Engineer: The target is a bacterial winged helix DNA-binding protein: MPTLPELPSTLAKSPHFQVERVRRHTKDEVERTLAKHDSTMREYWILTCVDGEPMSQRQLSELLTIDASDMVRLIDNLENNNWVTRERDPKDRRRQIVAATKKGTKVLAKLAADVAEAEDRALEASSNKQLKSLRKLSQALDGDD

The starting antibody Fv, with heavy (HC) and light (LC) chains each numbered sequentially, is: VH: QVQLQESGPGLVKPSETLSLTCTVSGFSISGDLWHWVRQAPGKGLEWLGVISTEGFTDYNTPFTSRLTISVDTSKNQFSLKLSSVTAADTAVYYCARLRNLKGGHWGQGTLVTVSS VL: EIVLTQSPDFQSVTPKEKVTITCRASQSVSKHLHWYQQKPDQSPKLLIKHASNLLSGIPSRFSGSGSGTDFTLTINSLEAEDAATYYCQQMLSRPFTFGQGTKLEIK

Backbone model:
């Protein structure tokens, strides 16, 4: 049981490293929670997107910043669980769209609650002011840019 | 600032349905988890269940057959119905937002007495 | 279901003394353990979240410690206004459960 060295001050104070620590911390808790449902964070994101409205694999890859080969594997996993289906786009037969099934929509409601609780656990030590600032930082990146 | 307020009848006859509404102000209930907790006189706190506006509910095991929690997003309200009540259901009922990230918020509580 | 057992159930305490309340979980809850204070005819008030994080506006005489299954709430110098019932709560998994409570009274 050796102790770990302290994190160098340069990294501890680096905004990039600070964001990475928060990202990893929330990701770890969310992934642990989703693993109980034999699912992953990125599968949860895809299911959430297509529950609102069917989307093509390309649209999903662009929206979620997931490369095309990973997207294929993630959608395969969701389809194996019968949470989504692949259908040919009625307006363009060369394009496939991904849609949530009834089972997928039902399970998504449960996954969303579990993820919300996991996020709470991951960020439990944070104040409301800190969480508001995180939302503002995220919004500044995504807004009209 | 978030405020929660319980409302409903304070007296319910045995075998009837206890019905309460929680009105949330200062915050939209959409995208969050909303809880009911009760406390019998002189006793401890008992978690009853949770609802999301996306249709998820989960109830504490003793209540799964009698408890219904529902939400009305247009009124920013969520509600509790407990059927087939007995004197054992006499308690102060609290609505709450137990997501401590956003600061736990509790209603002031409302006493419901089950009596003939 | 994760059962939380508090000790003691009741304690009569002289002002200025140190008070220790324990909460034991039937299985590990990591640090997902919270402490509430409830005065008569009031709703519960969150004192400490994440086992040890004191909420804003709560006096510094309150502190919390522990991880896993064994947790402690400490009041280092009891004041008359601290007479209340104290509850631990776990939020690791549903159903979210509370300890049975510890009632503090002033001698």

Analyst: Every structure and outcome here is a computational prediction, and none comes from an assay.

Engineer: Would swapping the starting template for a mutant with H to Y at LC position 32 improve our hit?

Analyst: No, it is a large predicted setback. LC H32, in CDR-L1, rests against target R121 and hydrogen bonds to target E124. With tyrosine, no reliable binding arrangement emerges. The longer side chain may fit poorly between those residues, though that is an inference.

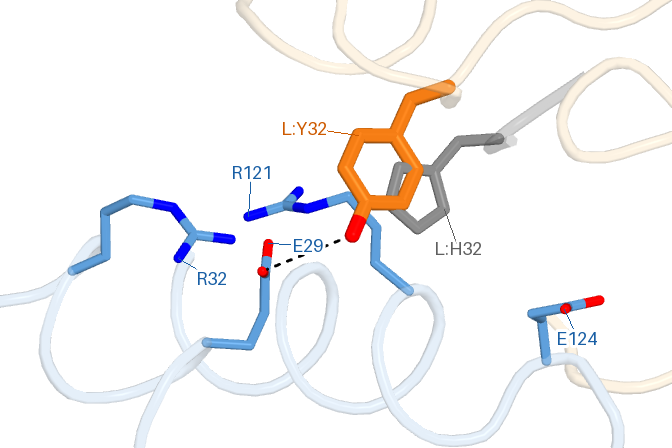
H to Y at LC position 32 near target R121 and E124, with the old side chain gray, the new one orange and target residues blue. Each close-up shows one of several predicted models, with close polar atoms joined by dashes; the description keeps to bonds found in a majority of the models.

Engineer: Does the mutant with F to L at HC position 56 bind more tightly than the template?

Analyst: No, predicted binding is far weaker. HC F56, in CDR-H2, lies against target A109, K110 and A113, and the leucine mutant cannot be placed with confidence. Small alanines tend to leave a shallow surface on a helix, which a flat ring probably covers better than a branched chain.

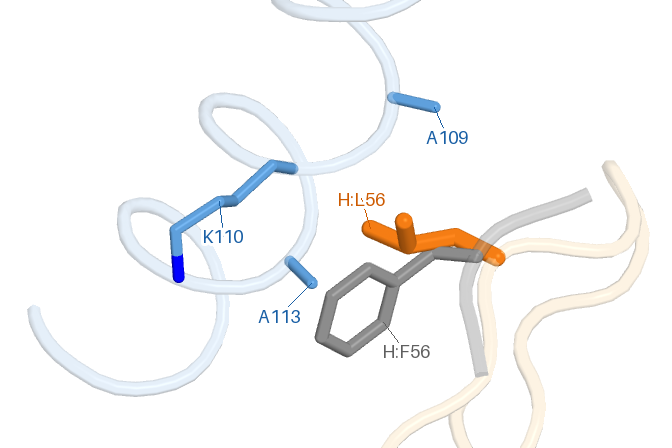
F to L at HC position 56, overlaid on the template's pose beside target A109, K110 and A113.

Engineer: Would F to E at that same position hurt the binder's grip?

Analyst: Yes, it is expected to weaken binding greatly, and no dependable complex forms in the prediction. Glutamate removes the ring and would bring a charge against two target alanines, whose methyl groups cannot compensate for the water it must shed.

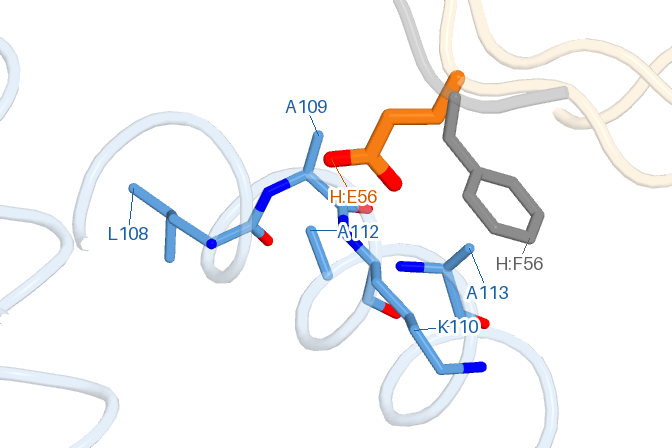
F to E at HC position 56, overlaid on the template's pose near target A109, K110 and A113.

Engineer: Are three HC replacements together favourable or unfavourable: R to L at position 99, N to T at position 100 and G to T at position 103?

Analyst: Favourable in the prediction, so this CDR-H3 mutant becomes the template. HC R99 forms a salt bridge with target D120; leucine gives that up but packs more widely, along target A116, E117 and D120. HC N100 only grazes target N128, whereas T100 hydrogen bonds to target D120 through both backbone and side chain. HC T103 just brushes target N128, where glycine has no lasting contact.

Nearby, the HC L101 backbone gains a hydrogen bond to target D120, and LC N53 takes over from LC K49 in bonding to the target E124 backbone. Wider packing and new hydrogen bonds plausibly outweigh the lost salt bridge, but no single replacement can take the credit.

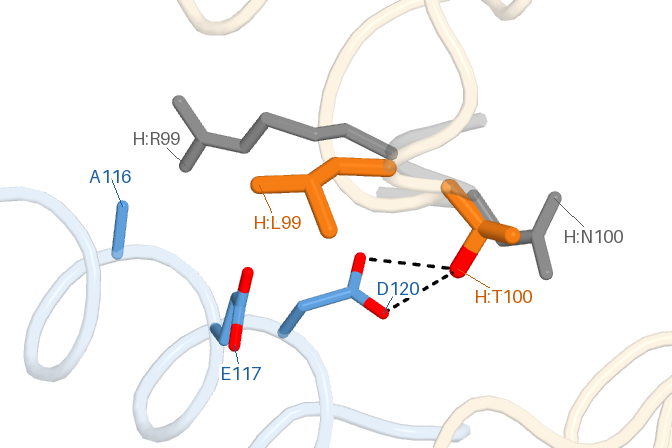
R to L at HC position 99 and N to T at HC position 100, with target A116, E117 and D120.

Engineer: Does F to M at HC position 56 weaken or strengthen binding?

Analyst: It sharply weakens modelled binding, leaving the binder's placement uncertain. Methionine is nonpolar and flexible, yet apparently cannot stand in for the ring over target A109, K110 and A113. This suggests that shape matters here as well as hydrophobicity.

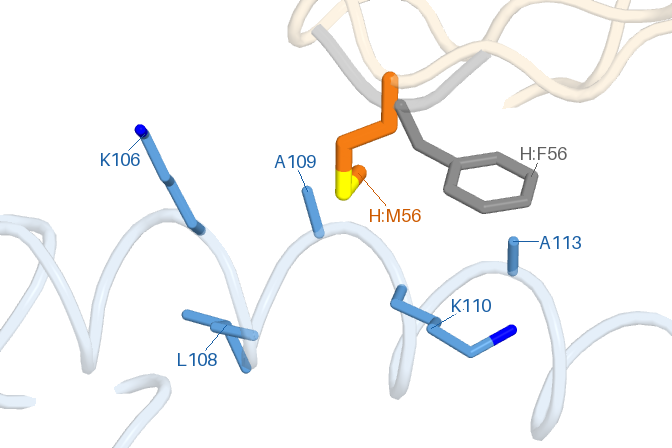
F to M at HC position 56, overlaid on the template's pose near target A109, K110 and A113.

Engineer: On the LC, take H to Y at position 32, N to T at position 53 and F to Y at position 96. Does binding go down?

Analyst: Yes, predicted binding goes down, and the template stays. LC Y32 keeps histidine's packing against target R121 and adds a hydrogen bond to its backbone. LC Y96 hydrogen bonds to target E117, where phenylalanine packs. LC T53 loses both of asparagine's contacts, the bond to the target E124 backbone and the packing on target A125. New hydrogen bonds may gain little when they displace bonds to water, but the three effects cannot be separated.

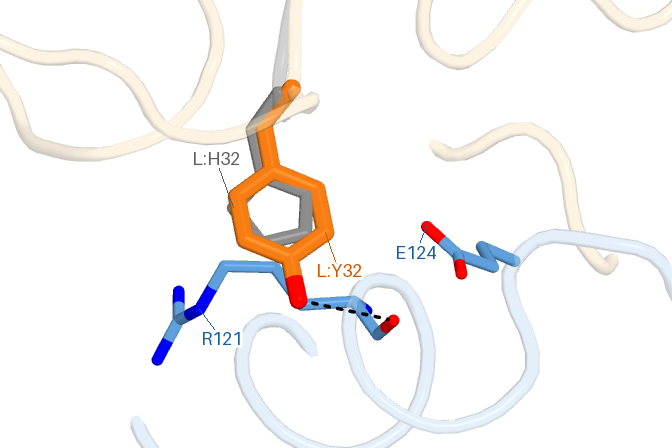
H to Y at LC position 32, with target R121 and E124.

Engineer: Would exchanging the template for a mutant with L to G at HC position 33 be an improvement?

Analyst: No, the computed result is a major setback, with no trustworthy bound structure. HC L33, in CDR-H1, sits against target A113 and E117, one helical turn apart. Glycine has no side chain to span them and may also loosen the loop.

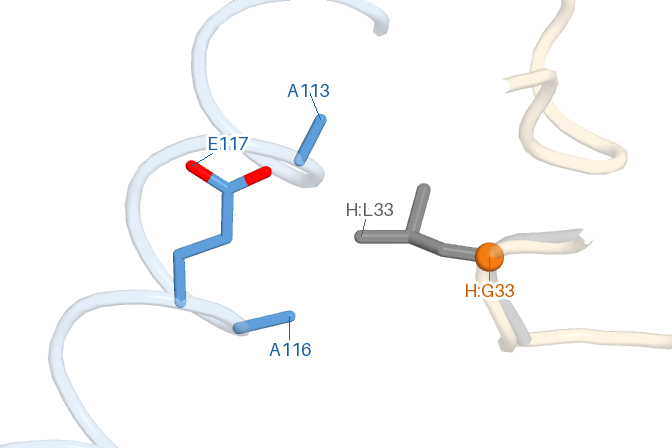
L to G at HC position 33, overlaid on the template's pose beside target A113, A116 and E117.

Engineer: Is binding tighter with L to W at HC position 99, T to N at HC position 100 and H to F at LC position 32?

Analyst: No, it is predicted to be much weaker, and the mutant finds no convincing fit. In the template, HC L99 lies along target A116, E117 and D120, HC T100 bonds to target D120, and LC H32 leans on target R121. Tryptophan could crowd the helix, but either of the other replacements could also be responsible.

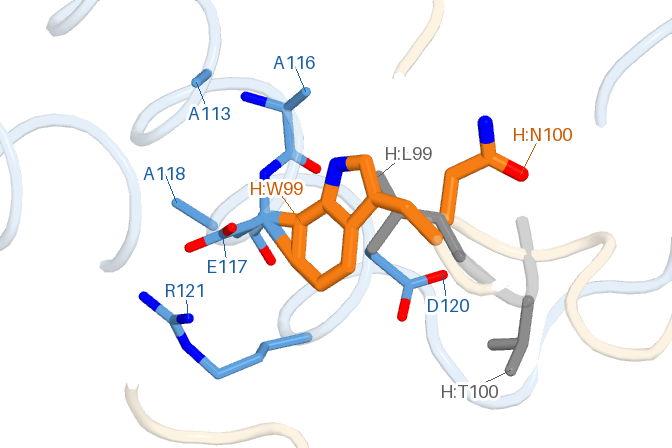
L to W at HC position 99 and T to N at HC position 100, near target A116, E117, D120 and R121.

Engineer: Would F to L at LC position 96 hurt the grip on the target?

Analyst: No, it is expected to improve it, and this mutant becomes the template. LC F96, in CDR-L3, packs against target E117, while leucine makes no consistent target contact. The hydrogen bond to the target E124 backbone passes from LC N53 back to LC K49. These contacts do not explain the gain; perhaps a smaller residue lets its neighbours settle better.

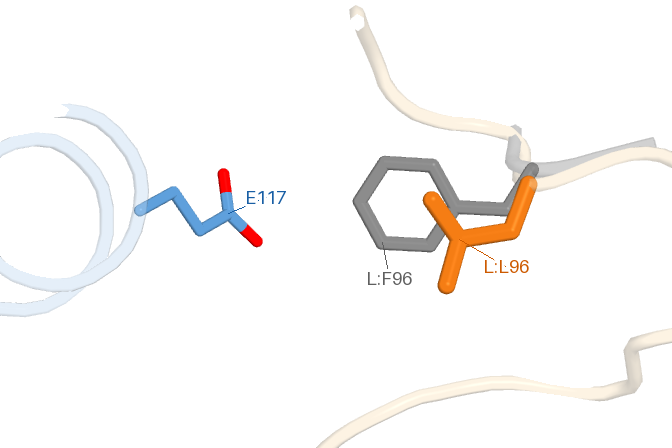
F to L at LC position 96, with target E117.

Engineer: Is H to R at LC position 32 favourable or unfavourable?

Analyst: Strongly unfavourable, as modelled. In this template LC H32 packs against target R121 and E124 and hydrogen bonds to the latter. Arginine leaves the complex poorly defined. It might seem a natural partner for the glutamate, but it is long and would put a positive charge beside target R121. As with tyrosine, the site seems to prefer the compact histidine.

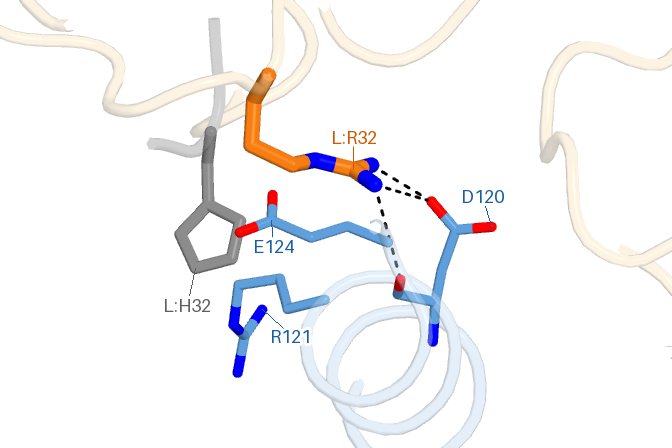
H to R at LC position 32, with target D120, R121 and E124.

Engineer: Does E to L at HC position 54 weaken or strengthen binding?

Analyst: It strengthens predicted binding and is carried into the template. Both residues at this CDR-H2 position touch target A109, so the partner is unchanged. The likely difference is chemical: leucine offers the alanine's methyl group a nonpolar surface and avoids the cost of partly burying a charge.

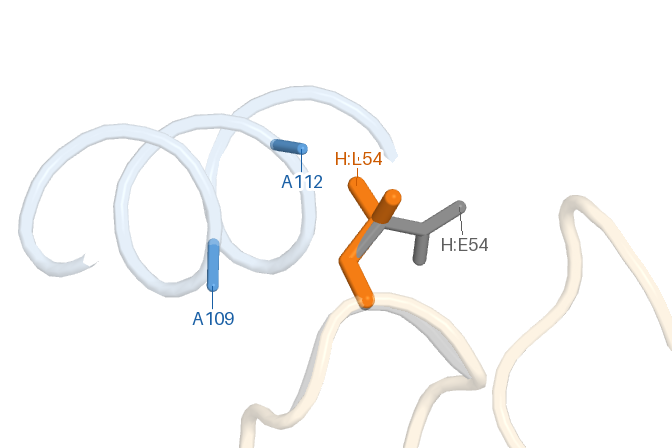
E to L at HC position 54, with target A109 and A112.

Engineer: After H to V at LC position 50, does binding drop?

Analyst: Yes, computed binding drops steeply. Valine preserves this CDR-L2 residue's packing against target E124 and A125 but cannot make histidine's hydrogen bond to E124. LC H34 also loses its bond and packing with that glutamate, and HC L101 loses contact with target E119. The histidine appears to support a polar network that packing alone cannot maintain.

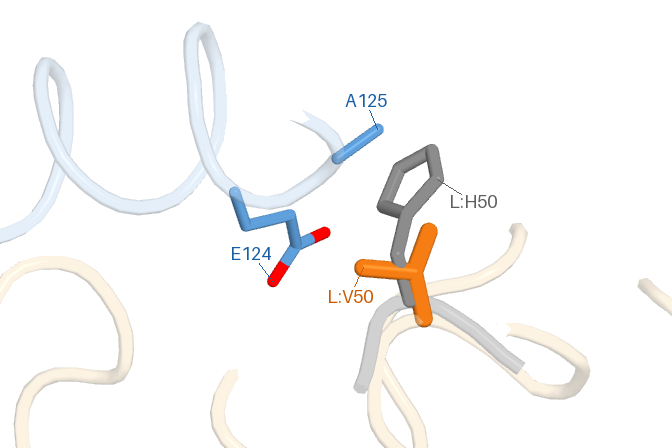
H to V at LC position 50, with target E124 and A125.

Engineer: Would we improve on the template with L to D at HC position 33, L to D at HC position 101 and K to I at LC position 49?

Analyst: No, that is a severe predicted setback, without a credible docked arrangement. In the template, HC L33 covers target A113 and E117, and HC L101 contacts target E119, D120, L123 and L131. LC K49, a framework residue, bonds to the backbone of target E124 and S126. The aspartates would face an already acidic surface, and isoleucine's side chain cannot donate hydrogen bonds. Any of these could contribute.

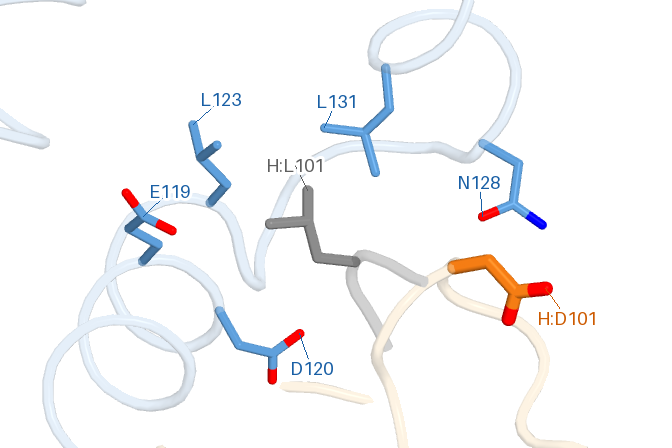
L to D at HC position 101, overlaid on the template's pose near target E119, D120, L123 and L131.

Engineer: Does a mutant combining F to L at HC position 56, T to N at HC position 103 and H to D at LC position 50 bind more tightly?

Analyst: No, its modelled binding is far weaker and its position on the target is unresolved. The leucine is already damaging alone in an earlier template. Aspartate at LC position 50 would replace a hydrogen bond partner of target E124 with a like charge. HC T103 only skims target N128, so its replacement may matter less, though this mutant cannot show that.

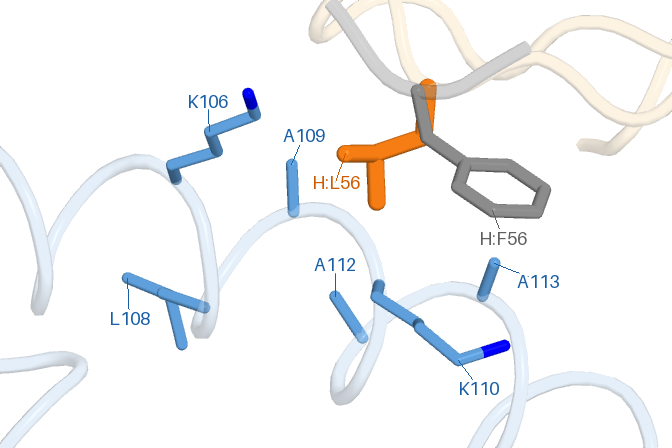
F to L at HC position 56, overlaid on the template's pose near target A109, K110, A112 and A113.

Engineer: Would F to R at HC position 56 loosen the binder's hold?

Analyst: Yes, the prediction is a much weaker hold, with no settled binding mode. Arginine would trade the ring's packing on target A109, K110 and A113 for a positive charge near that lysine. Since leucine, methionine and glutamate also fare badly, losing the ring is the simplest shared explanation.

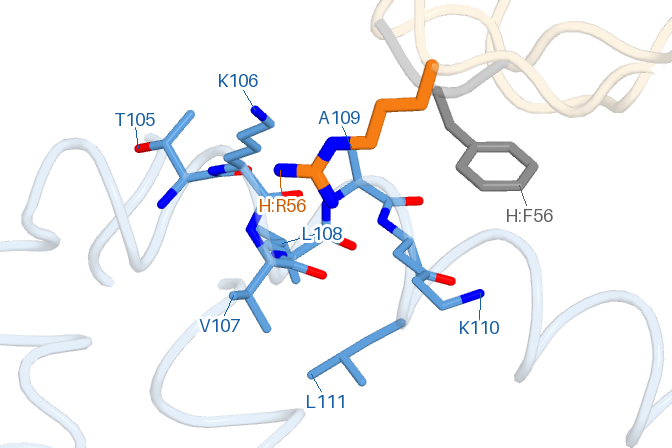
F to R at HC position 56, overlaid on the template's pose near target K106, A109 and K110.

Engineer: Is H to R at LC position 34 favourable or unfavourable?

Analyst: Neither; it looks neutral in the prediction, so the template stays. LC H34, in CDR-L1, packs against target E124 and hydrogen bonds to it, whereas arginine only just reaches target D120. LC H32 loses its packing on target E124, and LC H50 bonds to that glutamate through its backbone instead of its side chain. The contacts do not make clear why these losses are tolerated.

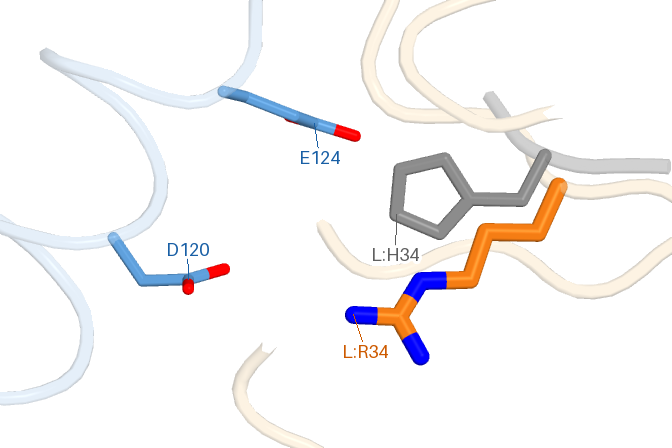
H to R at LC position 34, with target D120 and E124.

Engineer: Which design is best overall?

Analyst: The template carrying HC L54, L99, T100 and T103 with LC L96. Its predicted binding is far better than the start's, with moderate confidence in the modelled interface. Its sequence is: VH: QVQLQESGPGLVKPSETLSLTCTVSGFSISGDLWHWVRQAPGKGLEWLGVISTLGFTDYNTPFTSRLTISVDTSKNQFSLKLSSVTAADTAVYYCARLLTLKTGHWGQGTLVTVSS VL: EIVLTQSPDFQSVTPKEKVTITCRASQSVSKHLHWYQQKPDQSPKLLIKHASNLLSGIPSRFSGSGSGTDFTLTINSLEAEDAATYYCQQMLSRPLTFGQGTKLEIK

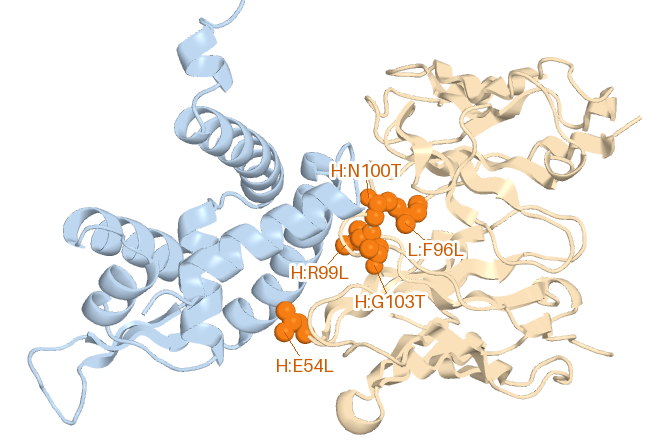
The whole final complex, with the target pale blue, the binder pale orange and side chains that differ from the start as orange spheres.

Engineer: What does this target want from a binder?

Analyst: The predictions favour nonpolar cover along the target helix from A109 to L123: phenylalanine at HC position 56 and leucines at HC positions 33, 54, 99 and 101. They also favour polar partners for the target's acids. HC T100 and the HC L101 backbone bond to target D120, while LC H32, H34 and H50 surround target E124 and LC K49 holds its backbone. LC R94 forms salt bridges with target D114 and E117, though no mutant tests it, and HC L99, T100 and T103 are supported only as a group. At LC position 96, leucine is preferred to phenylalanine despite making less contact.

The predictions argue against losing the ring at HC position 56, stripping the side chain from HC position 33, placing charges against the target's alanine patch, enlarging LC H32 or removing the hydrogen bond from LC H50.